Interviewer: How does an antibody grip a surface that mixes charged side chains, small polar groups and hydrophobic patches? That is the problem posed by this HTH araC/xylS-type domain-containing protein from Alphaproteobacteria.

The target sequence is: MVAYNFQAQFAPDVESGRKRQTIRRDGKRRHARPGEAVQLYTGMRTKGCRQLGTGICTTSTYCAIREDGITLGNHPKVNIAEFARADGFRDFDHMKQWFRETHGLPFTGRLIAWEPQSS

The starting antibody Fv, numbered sequentially along each chain, is: VH: EVQLVESGAEVKKPGSSVKVSCMASGGTSTVSVYSWVRQAPGQGLEWMGGINTFINFANYAQKFQGRVTITADASTSTVYMELSSLRSEDTAVYYCARYSFLRKGSQYFLEMDVWGQGTTVTVSS VL: QSALTQPASLSGSPGQSITISCSGSSSDMGDDNYISWYQQHPGKAPKLIIYDVSTRPSGVSDRLSGSKSGTTASLTISGLQAEDEADYYCSSRDVDLIVVFGGGTKLTVL

This is the structural model for those sequences.
Amino acid sequence: MVAYNFQAQFAPDVESGRKRQTIRRDGKRRHARPGEAVQLYTGMRTKGCRQLGTGICTTSTYCAIREDGITLGNHPKVNIAEFARADGFRDFDHMKQWFRETHGLPFTGRLIAWEPQSS
Amino acid sequence: EVQLVESGAEVKKPGSSVKVSCMASGGTSTVSVYSWVRQAPGQGLEWMGGINTFINFANYAQKFQGRVTITADASTSTVYMELSSLRSEDTAVYYCARYSFLRKGSQYFLEMDVWGQGTTVTVSS
Amino acid sequence: QSALTQPASLSGSPGQSITISCSGSSSDMGDDNYISWYQQHPGKAPKLIIYDVSTRPSGVSDRLSGSKSGTTASLTISGLQAEDEADYYCSSRDVDLIVVFGGGTKLTVL
């Protein structure tokens, strides 16, 4: 079971099920593997901590975000506009700016996707 | 229960392309992950690639990189596999398979549980 | 040429037990791989019969069992029946959902 925290701006889309993916840097804790449960929060480690939902991981793969595009696993082409919207951004320019400011570019890490659970 | 209906048999010439469709119907399964698996006459199963249709992410076996494209149309619940630059060795039955979450205790496993009946593609000159 | 090695054919008599092996590298058959088995009758699509090394999906006979030791998985069929005559494939899936199959084993019940 792996917990993921979301900034307040993404919380509505996660809770509604419109956002079913996240892009995270590798760290001390491993990321969810396909079949593992995910717990979705906003405000973790604060008084405003709230659970947004739960899911089961469907995809966990390499992801790189660059000024000129996105790499996912070994996929030869990525529709960057659709990918950015699926991750909760208006378009790739919005996503790119957010990642540049938050983490720096190029960014490398892992794409985690899940199927929402109704209970 | 989910059912997968594949498009009909195809006869193709070397150098051409084929696009096989796989439409999901029925059931309440919510897993949006599929694989394409082929089987040449008298041969074993060969995984070609898969797709997560909700996030529109496809991944491919190294052997097929550059020749295979897997796509989806969410509005029709249909997944497609297109194989280009066909050769006689590509003569095979092409199966689509949809993943299900199978439970073992408190864990789930993502497994190819539902299969189409296969599409025969014959490549001959 | 398959990443996973299986015997090409095996045979057994009705009522006997038979074991099909499936071997691969540590990267294909290690502790982080998901091991499954499929049964395929002539002219039919494959059917998942074992997942996670040893677990049977609902509706699969308890005569079928699976195990793994090191990088070798095994499928055992006890009490062989005519309906067990089929092709059997092992598979390995990694965390990136890349799948490889064994070469397949044709089982004949004589």
């Amino acid at each position: 079971m792996v917990a993921y925290n979301f900034q307040a701006q993404f919380a509505p889309d996660v809770e509604s099920g419109r956002k079913r993916q996240t892009i995270r840097r590798d760290g001390k804790r491993r990321h969810a593997r396909p079949g593992e449960a995910v717990q979705l929060y906003t405000g973790m480690r604060t008084k405003g901590c709230r659970q947004l939902g739960t899911g089961i991981c469907t995809t966990s793969t390499y992801c790189a975000i660059r000024e000129d595009g996105i790499t996912l696993g070994n996929h030869p082409k990525v529709n960057i506009a659709e990918f950015a919207r699926a991750d909760g951004f208006r378009d790739f320019d919005h996503m790119k700016q957010w990642f540049r400011e938050t983490h720096g570019l190029p960014f490398t890490g892992r794409l985690i996707a899940w199927e929402p659970q109704s209970s | 229960e989910v059912q997968l209906v594949e498009s009909g048999a195809e006869v193709k010439k070397p150098g051409s392309s084929v696009k096989v469709s796989c439409m999901a119907s029925g059931g309440t399964s919510t897993v949006s992950v599929y694989s394409w698996v082929r089987q040449a006459p008298g041969q074993g199963l060969e995984w070609m690639g898969g797709i997560n249709t909700f996030i529109n992410f496809a991944n491919y076996a190294q052997k097929f990189q550059g020749r295979v494209t897997i796509t989806a149309d969410a509005s029709t619940s249909t997944v497609y596999m297109e194989l280009s630059s066909l050769r006689s060795e590509d003569t095979a039955v092409y199966y689509c398979a949809r993943y299900s979450f199978l439970r073992k205790g408190s864990q789930y496993f993502l497994e190819m549980d539902v299969w189409g009946q296969g599409t025969t593609v014959t490549v001959s000159s | 040429q398959s990443a996973l090695t299986q015997p090409a054919s095996l045979s057994g008599s009705p009522g006997q037990s038979i074991t099909i092996s499936c071997s691969g590298s540590s990267s294909d058959m290690g502790d982080d791989n998901y091991i499954s088995w499929y049964q395929q009758h002539p002219g039919k699509a494959p059917k998942l019969i074992i997942y996670d090394v040893s677990t049977r999906p609902s509706g699969v006979s308890d005569r079928l069992s699976g195990s793994k030791s090191g990088t070798t998985a095994s499928l055992t069929i006890s009490g062989l029946q005519a309906e067990d005559e089929a092709d059997y494939y092992c598979s390995s899936r990694d965390v990136d959902l890349i799948v490889v199959f064994g070469g397949g084993t044709k089982l004949t019940v004589l």

Designer: Every structure and outcome here is predicted, not measured. Each round mutates the best design so far and is compared with it.

Interviewer: What does heavy T30→S, in CDR-H1, do to binding?

Designer: It leaves predicted binding about unchanged. Serine keeps threonine's contact with target E115 and adds a hydrogen bond, without clear benefit. T30 stays.

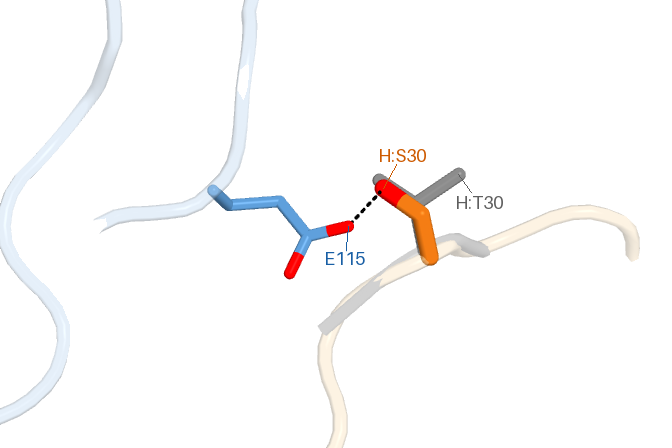
Heavy T30→S beside target E115, with the old side chain gray, the new orange and the target blue. In every panel, a dashed line is a polar contact in that particular model; the text counts only contacts that most of the models share.

Interviewer: What's the effect of light L97→I, in CDR-L3?

Designer: Neutral, as predicted. These similar hydrophobic residues both rest against target P34, and leucine remains.

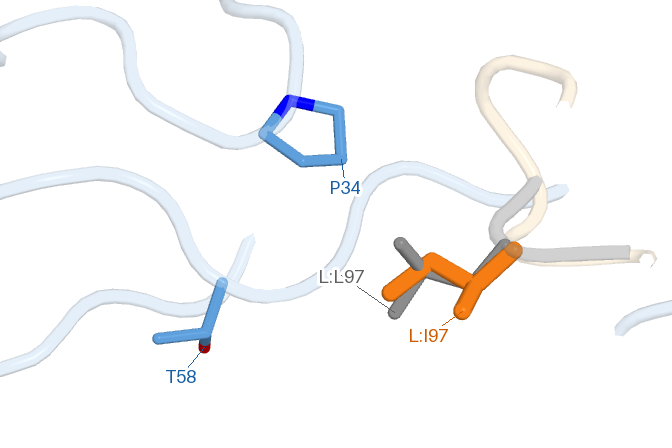
Light L97→I near target P34 and T58.

Interviewer: Do heavy A58→V, light Y34→H and light D96→W together weaken or strengthen the association?

Designer: They greatly weaken it in the prediction, which finds no reliable arrangement. Heavy A58 originally grazes target H75, and light Y34 hydrogen-bonds to target R33. Light D96 hydrogen-bonds to target T61 and forms a salt bridge with target R110, which uncharged tryptophan cannot replace. That is one possible cause, but the mutations aren't separated.

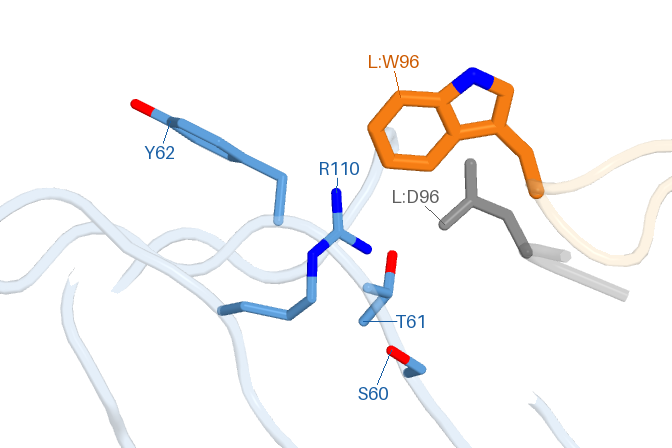
Light D96→W near target S60, T61, Y62 and R110.

Interviewer: With heavy F57→W, Y108→R and L110→T, does it still hold on as well?

Designer: No, it is predicted to hold far less well, with no dependable placement. In the starting design, heavy F57 in CDR-H2 lies against target T59, T61, L72 and H75. In CDR-H3, Y108 covers target I56, and L110 meets target P34 and T58. Making those two charged or polar may spoil hydrophobic contact.

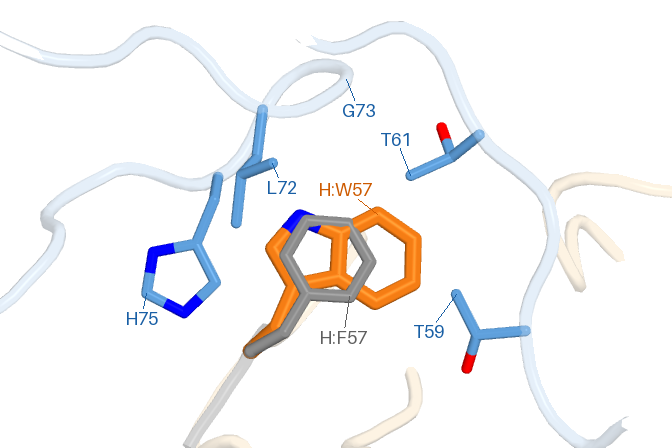
Heavy F57→W near target T59, T61, L72, G73 and H75.

Interviewer: What does light Y34→P, in CDR-L1, do?

Designer: It leaves modelled binding about the same. Proline gives up tyrosine's hydrogen bond and contact with target R33. Heavy N56 also loses its bond to target E82, and heavy F101 its contact with target T58. The contacts don't explain this tolerance. Tyrosine stays.

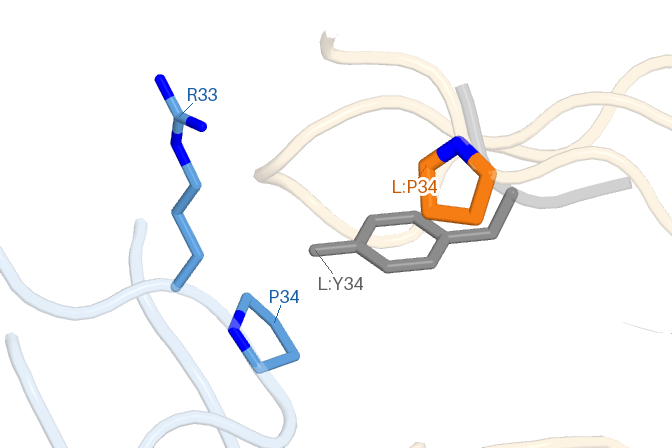
Light Y34→P near target R33 and P34.

Interviewer: What's the effect of heavy F57→W alone?

Designer: Neutral, by prediction. Tryptophan keeps target T59, T61 and L72, loses H75, and hydrogen-bonds to the L72 backbone, while the heavy A58 backbone bonds to target H75. Phenylalanine stays, but either ring fits, so the earlier triple's decline probably involves the CDR-H3 mutations.

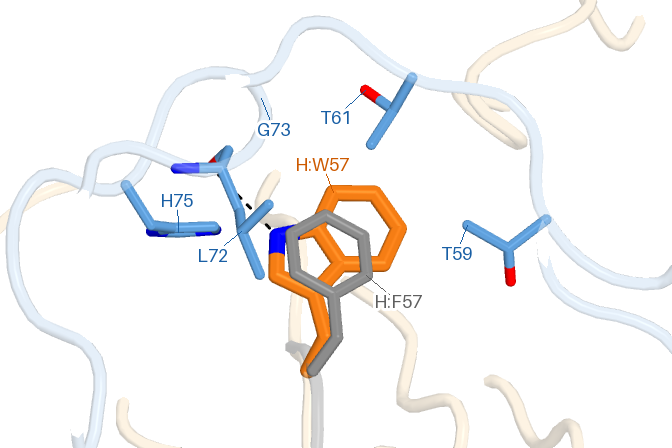
Heavy F57→W alone, near target T59, T61, L72, G73 and H75.

Interviewer: Do light V95→S and D96→N weaken or strengthen the association?

Designer: They weaken it, the prediction says. Serine still meets target R33, as valine does. Asparagine resembles aspartate without the charge, and loses both the salt bridge to target R110 and the hydrogen bond to target T61. I suspect that loss, though serine may contribute.

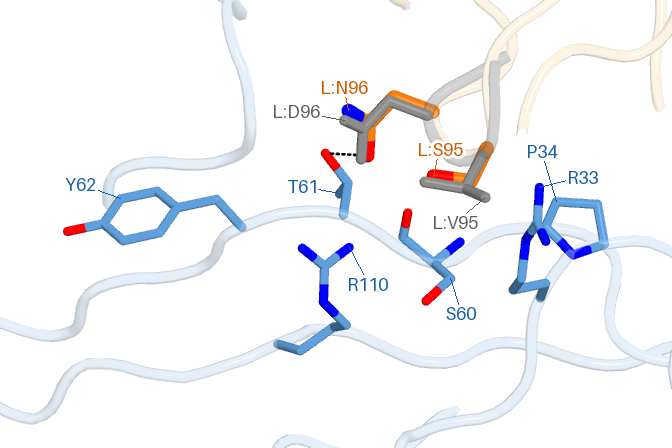
Light V95→S and D96→N near target R33, P34, T61 and R110.

Interviewer: Does it hold on as well with heavy V31→N and light D32→E?

Designer: No, its predicted hold is weaker. Asparagine loses valine's faint contact with target E115. The longer glutamate keeps the salt bridge to target R33 but loses the backbone hydrogen bond. New contacts from heavy F54 and A58 apparently don't compensate, and either mutation could be responsible.

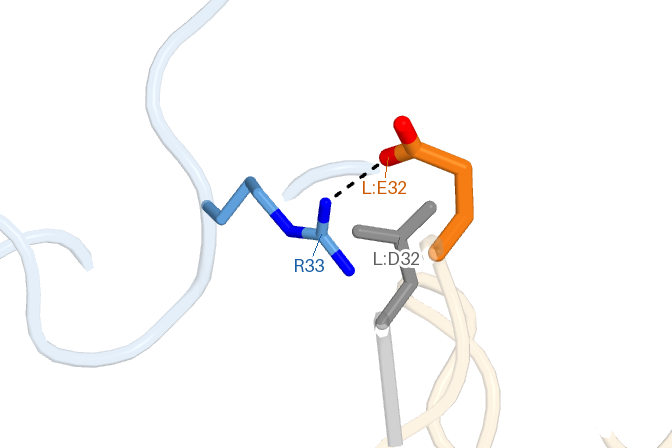
Light D32→E beside target R33.

Interviewer: What does heavy F57→R do?

Designer: It severely impairs predicted binding, leaving no trustworthy model of the complex. Since both phenylalanine and tryptophan suit the patch around target L72, I infer that it prefers a broad ring to a flexible, charged side chain.

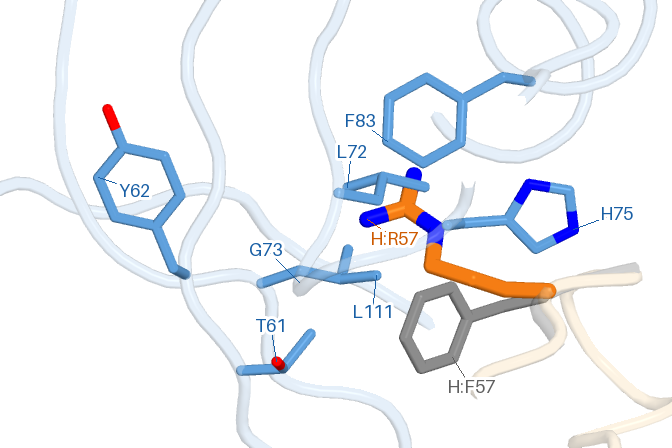
Heavy F57→R laid onto the earlier design's pose, near target T61, L72, H75 and L111.

Interviewer: What's the effect of heavy T30→K, N52→F and N56→K?

Designer: Strongly negative, as computed. In CDR-H2, phenylalanine still touches target T58 and T59 but cannot make N52's hydrogen bonds to them. Heavy I55 and F57 also lose target T59. The lysines only brush target E115 and E82, and N56's hydrogen bond goes, so opposite charges don't guarantee a salt bridge.

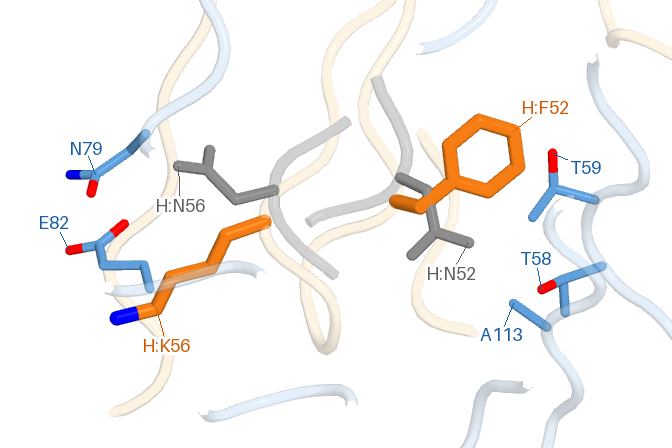
Heavy N52→F and N56→K near target T58, T59, E82 and A113.

Interviewer: Do heavy T30→S, V31→T and A58→T weaken or strengthen the association?

Designer: They strengthen it in the prediction, making this the best design so far. Where alanine only grazes target H75, heavy T58 hydrogen-bonds to it through both backbone and hydroxyl. Heavy S30 and T31 only skim target E115, but neighbouring S32 gains backbone and side-chain bonds to it. T30→S alone is neutral, so the gain probably needs at least one of the others.

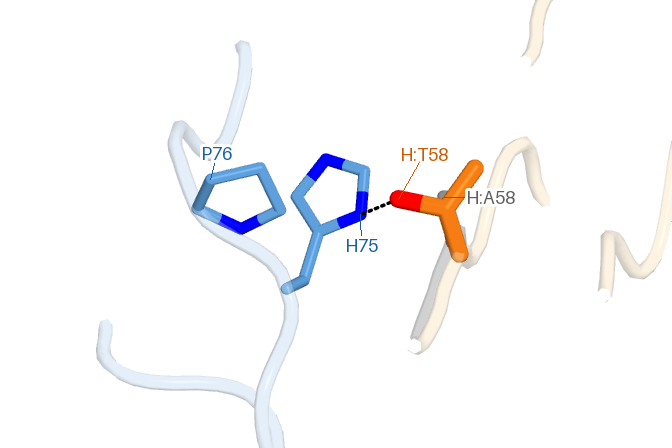
Heavy A58→T near target H75 and P76.

Interviewer: Does that design hold on as well with light R93→A?

Designer: Yes, and even better by prediction, so alanine is carried forward. Neither residue at this CDR-L3 position steadily touches the target. Light Y34 gains a hydrogen bond to the target P34 backbone, while light D32 loses its salt bridge to target R33. The effect looks indirect, perhaps through loop shape or less positive charge facing an arginine-rich site.

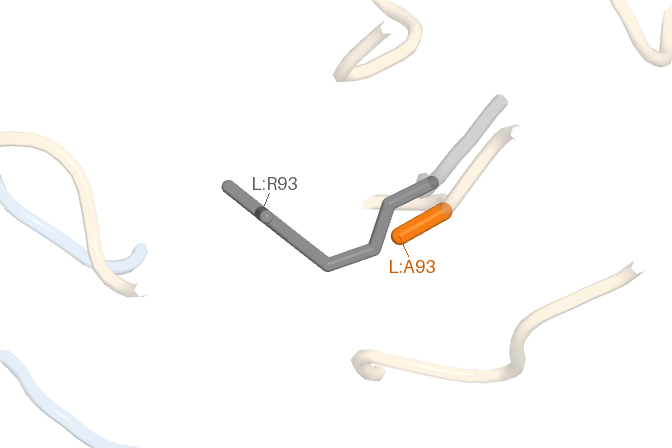
Light R93→A, with no target residue close enough to draw.

Interviewer: What does heavy T58→Q do?

Designer: It leaves expected binding about unchanged. The longer glutamine loses the backbone hydrogen bond to target H75 and hardly reaches that residue, suggesting the bond is dispensable. Threonine stays.

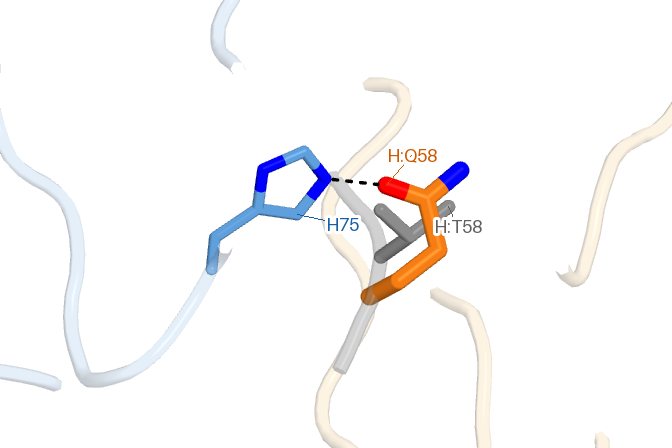
Heavy T58→Q beside target H75.

Interviewer: What's the effect of heavy N56→Y with T58→S?

Designer: Neutral, in the model. Tyrosine trades the hydrogen bond to target E82 for close contact with E82 and A86. Serine keeps the backbone bond to target H75, and heavy framework Q65 bonds to the target N74 backbone. Neither mutation is kept.

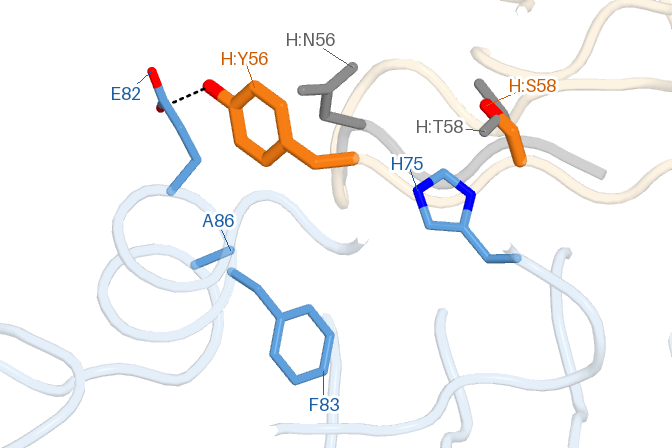
Heavy N56→Y and T58→S near target H75, E82, F83 and A86.

Interviewer: Does heavy N52→Y weaken or strengthen the association?

Designer: It is predicted to weaken it greatly. Tyrosine lies against target T58, A113 and E115 and bonds to the target W114 backbone, but forfeits asparagine's hydrogen bonds to target T58 and T59. Heavy I55 loses target T59 and A113, and heavy T58 its backbone bond to target H75. As with phenylalanine earlier, a ring seems too bulky here.

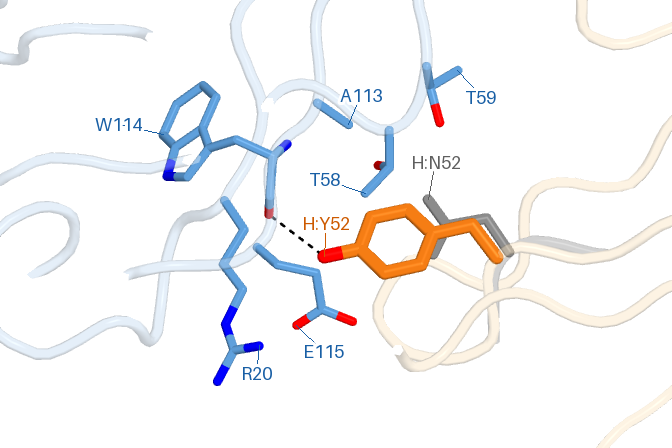
Heavy N52→Y near target T58, T59, A113, W114 and E115.

Interviewer: Does it hold on as well with heavy T31→V, heavy N59→S and light L97→P?

Designer: No, the predicted hold is far weaker. Valine loosens contact with target E115, and heavy S32 loses its side-chain bond there. Serine gains a hydrogen bond to target N74, which N59 only brushes in this design. Proline loses leucine's contact with target P34, though light V95 picks it up. Proline may also distort CDR-L3, but no single cause is isolated.

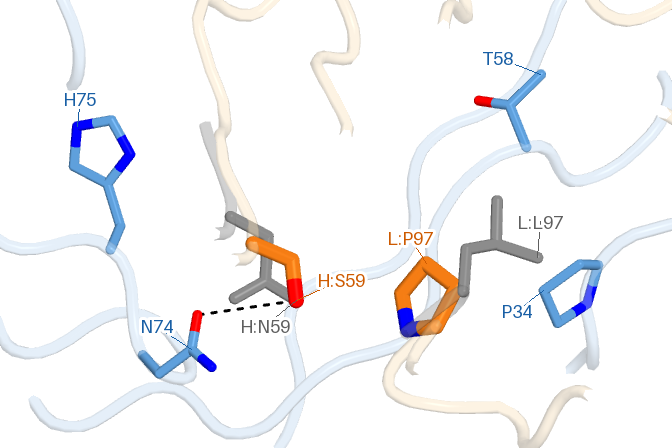
Heavy N59→S and light L97→P near target P34, T58, N74 and H75.

Interviewer: What do heavy F54→W and light D96→E do?

Designer: They enhance predicted binding, and both are kept. Tryptophan, like phenylalanine, lies against target R20, offering a broader ring. Glutamate keeps the target R110 salt bridge and T61 hydrogen bond, and its extra length fits more snugly against T61. Light D32 regains its salt bridge to target R33. The credit belongs to the pair.

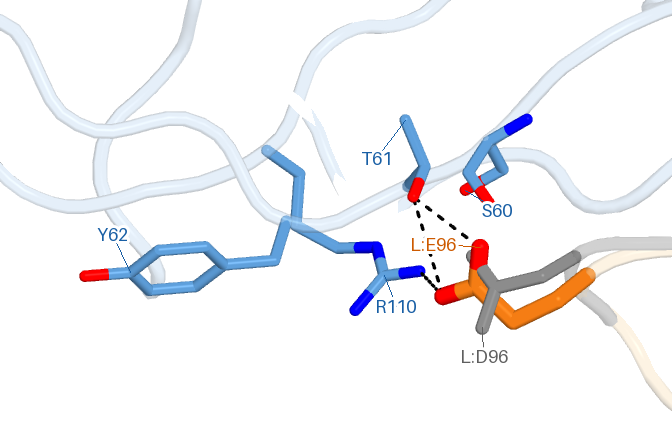
Light D96→E near target S60, T61, Y62 and R110.

Interviewer: Which design is best overall?

Designer: That one, with heavy T30→S, V31→T, F54→W and A58→T, plus light R93→A and D96→E. It is predicted to bind far better than the start, with a confidently modelled interface.

Its sequence is: VH: EVQLVESGAEVKKPGSSVKVSCMASGGTSSTSVYSWVRQAPGQGLEWMGGINTWINFTNYAQKFQGRVTITADASTSTVYMELSSLRSEDTAVYYCARYSFLRKGSQYFLEMDVWGQGTTVTVSS VL: QSALTQPASLSGSPGQSITISCSGSSSDMGDDNYISWYQQHPGKAPKLIIYDVSTRPSGVSDRLSGSKSGTTASLTISGLQAEDEADYYCSSADVELIVVFGGGTKLTVL

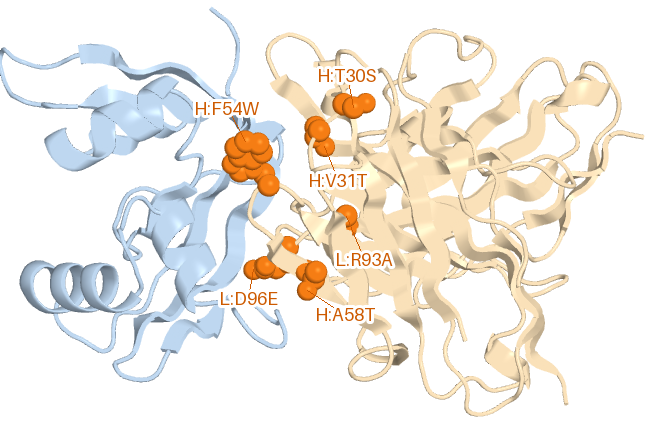
The final complex, with target pale blue, binder pale orange and mutated side chains as orange spheres.

Interviewer: What does this target want from a binder?

Designer: The predictions favor a compact hydrogen-bonding asparagine at heavy 52, facing target T58 and T59, and an aromatic ring at heavy 57, against target L72. With less certainty, because these change in groups, they favor an acid at light 96 for target R110, aspartate at light 32 for target R33, tryptophan at heavy 54 for target R20, and small hydroxyl-bearing residues in CDR-H1 for target E115.

Hydrophobic contact comes from heavy I55, F101, Y108 and L110, and from leucine or isoleucine at light 97. Heavy 56, heavy 58 and light 34 tolerate some variety, and alanine beats arginine at light 93. The clearest things to avoid are a ring at heavy 52 and arginine at heavy 57. Removing the charge at light 96, putting proline at light 97 and making those CDR-H3 contacts more polar also look risky.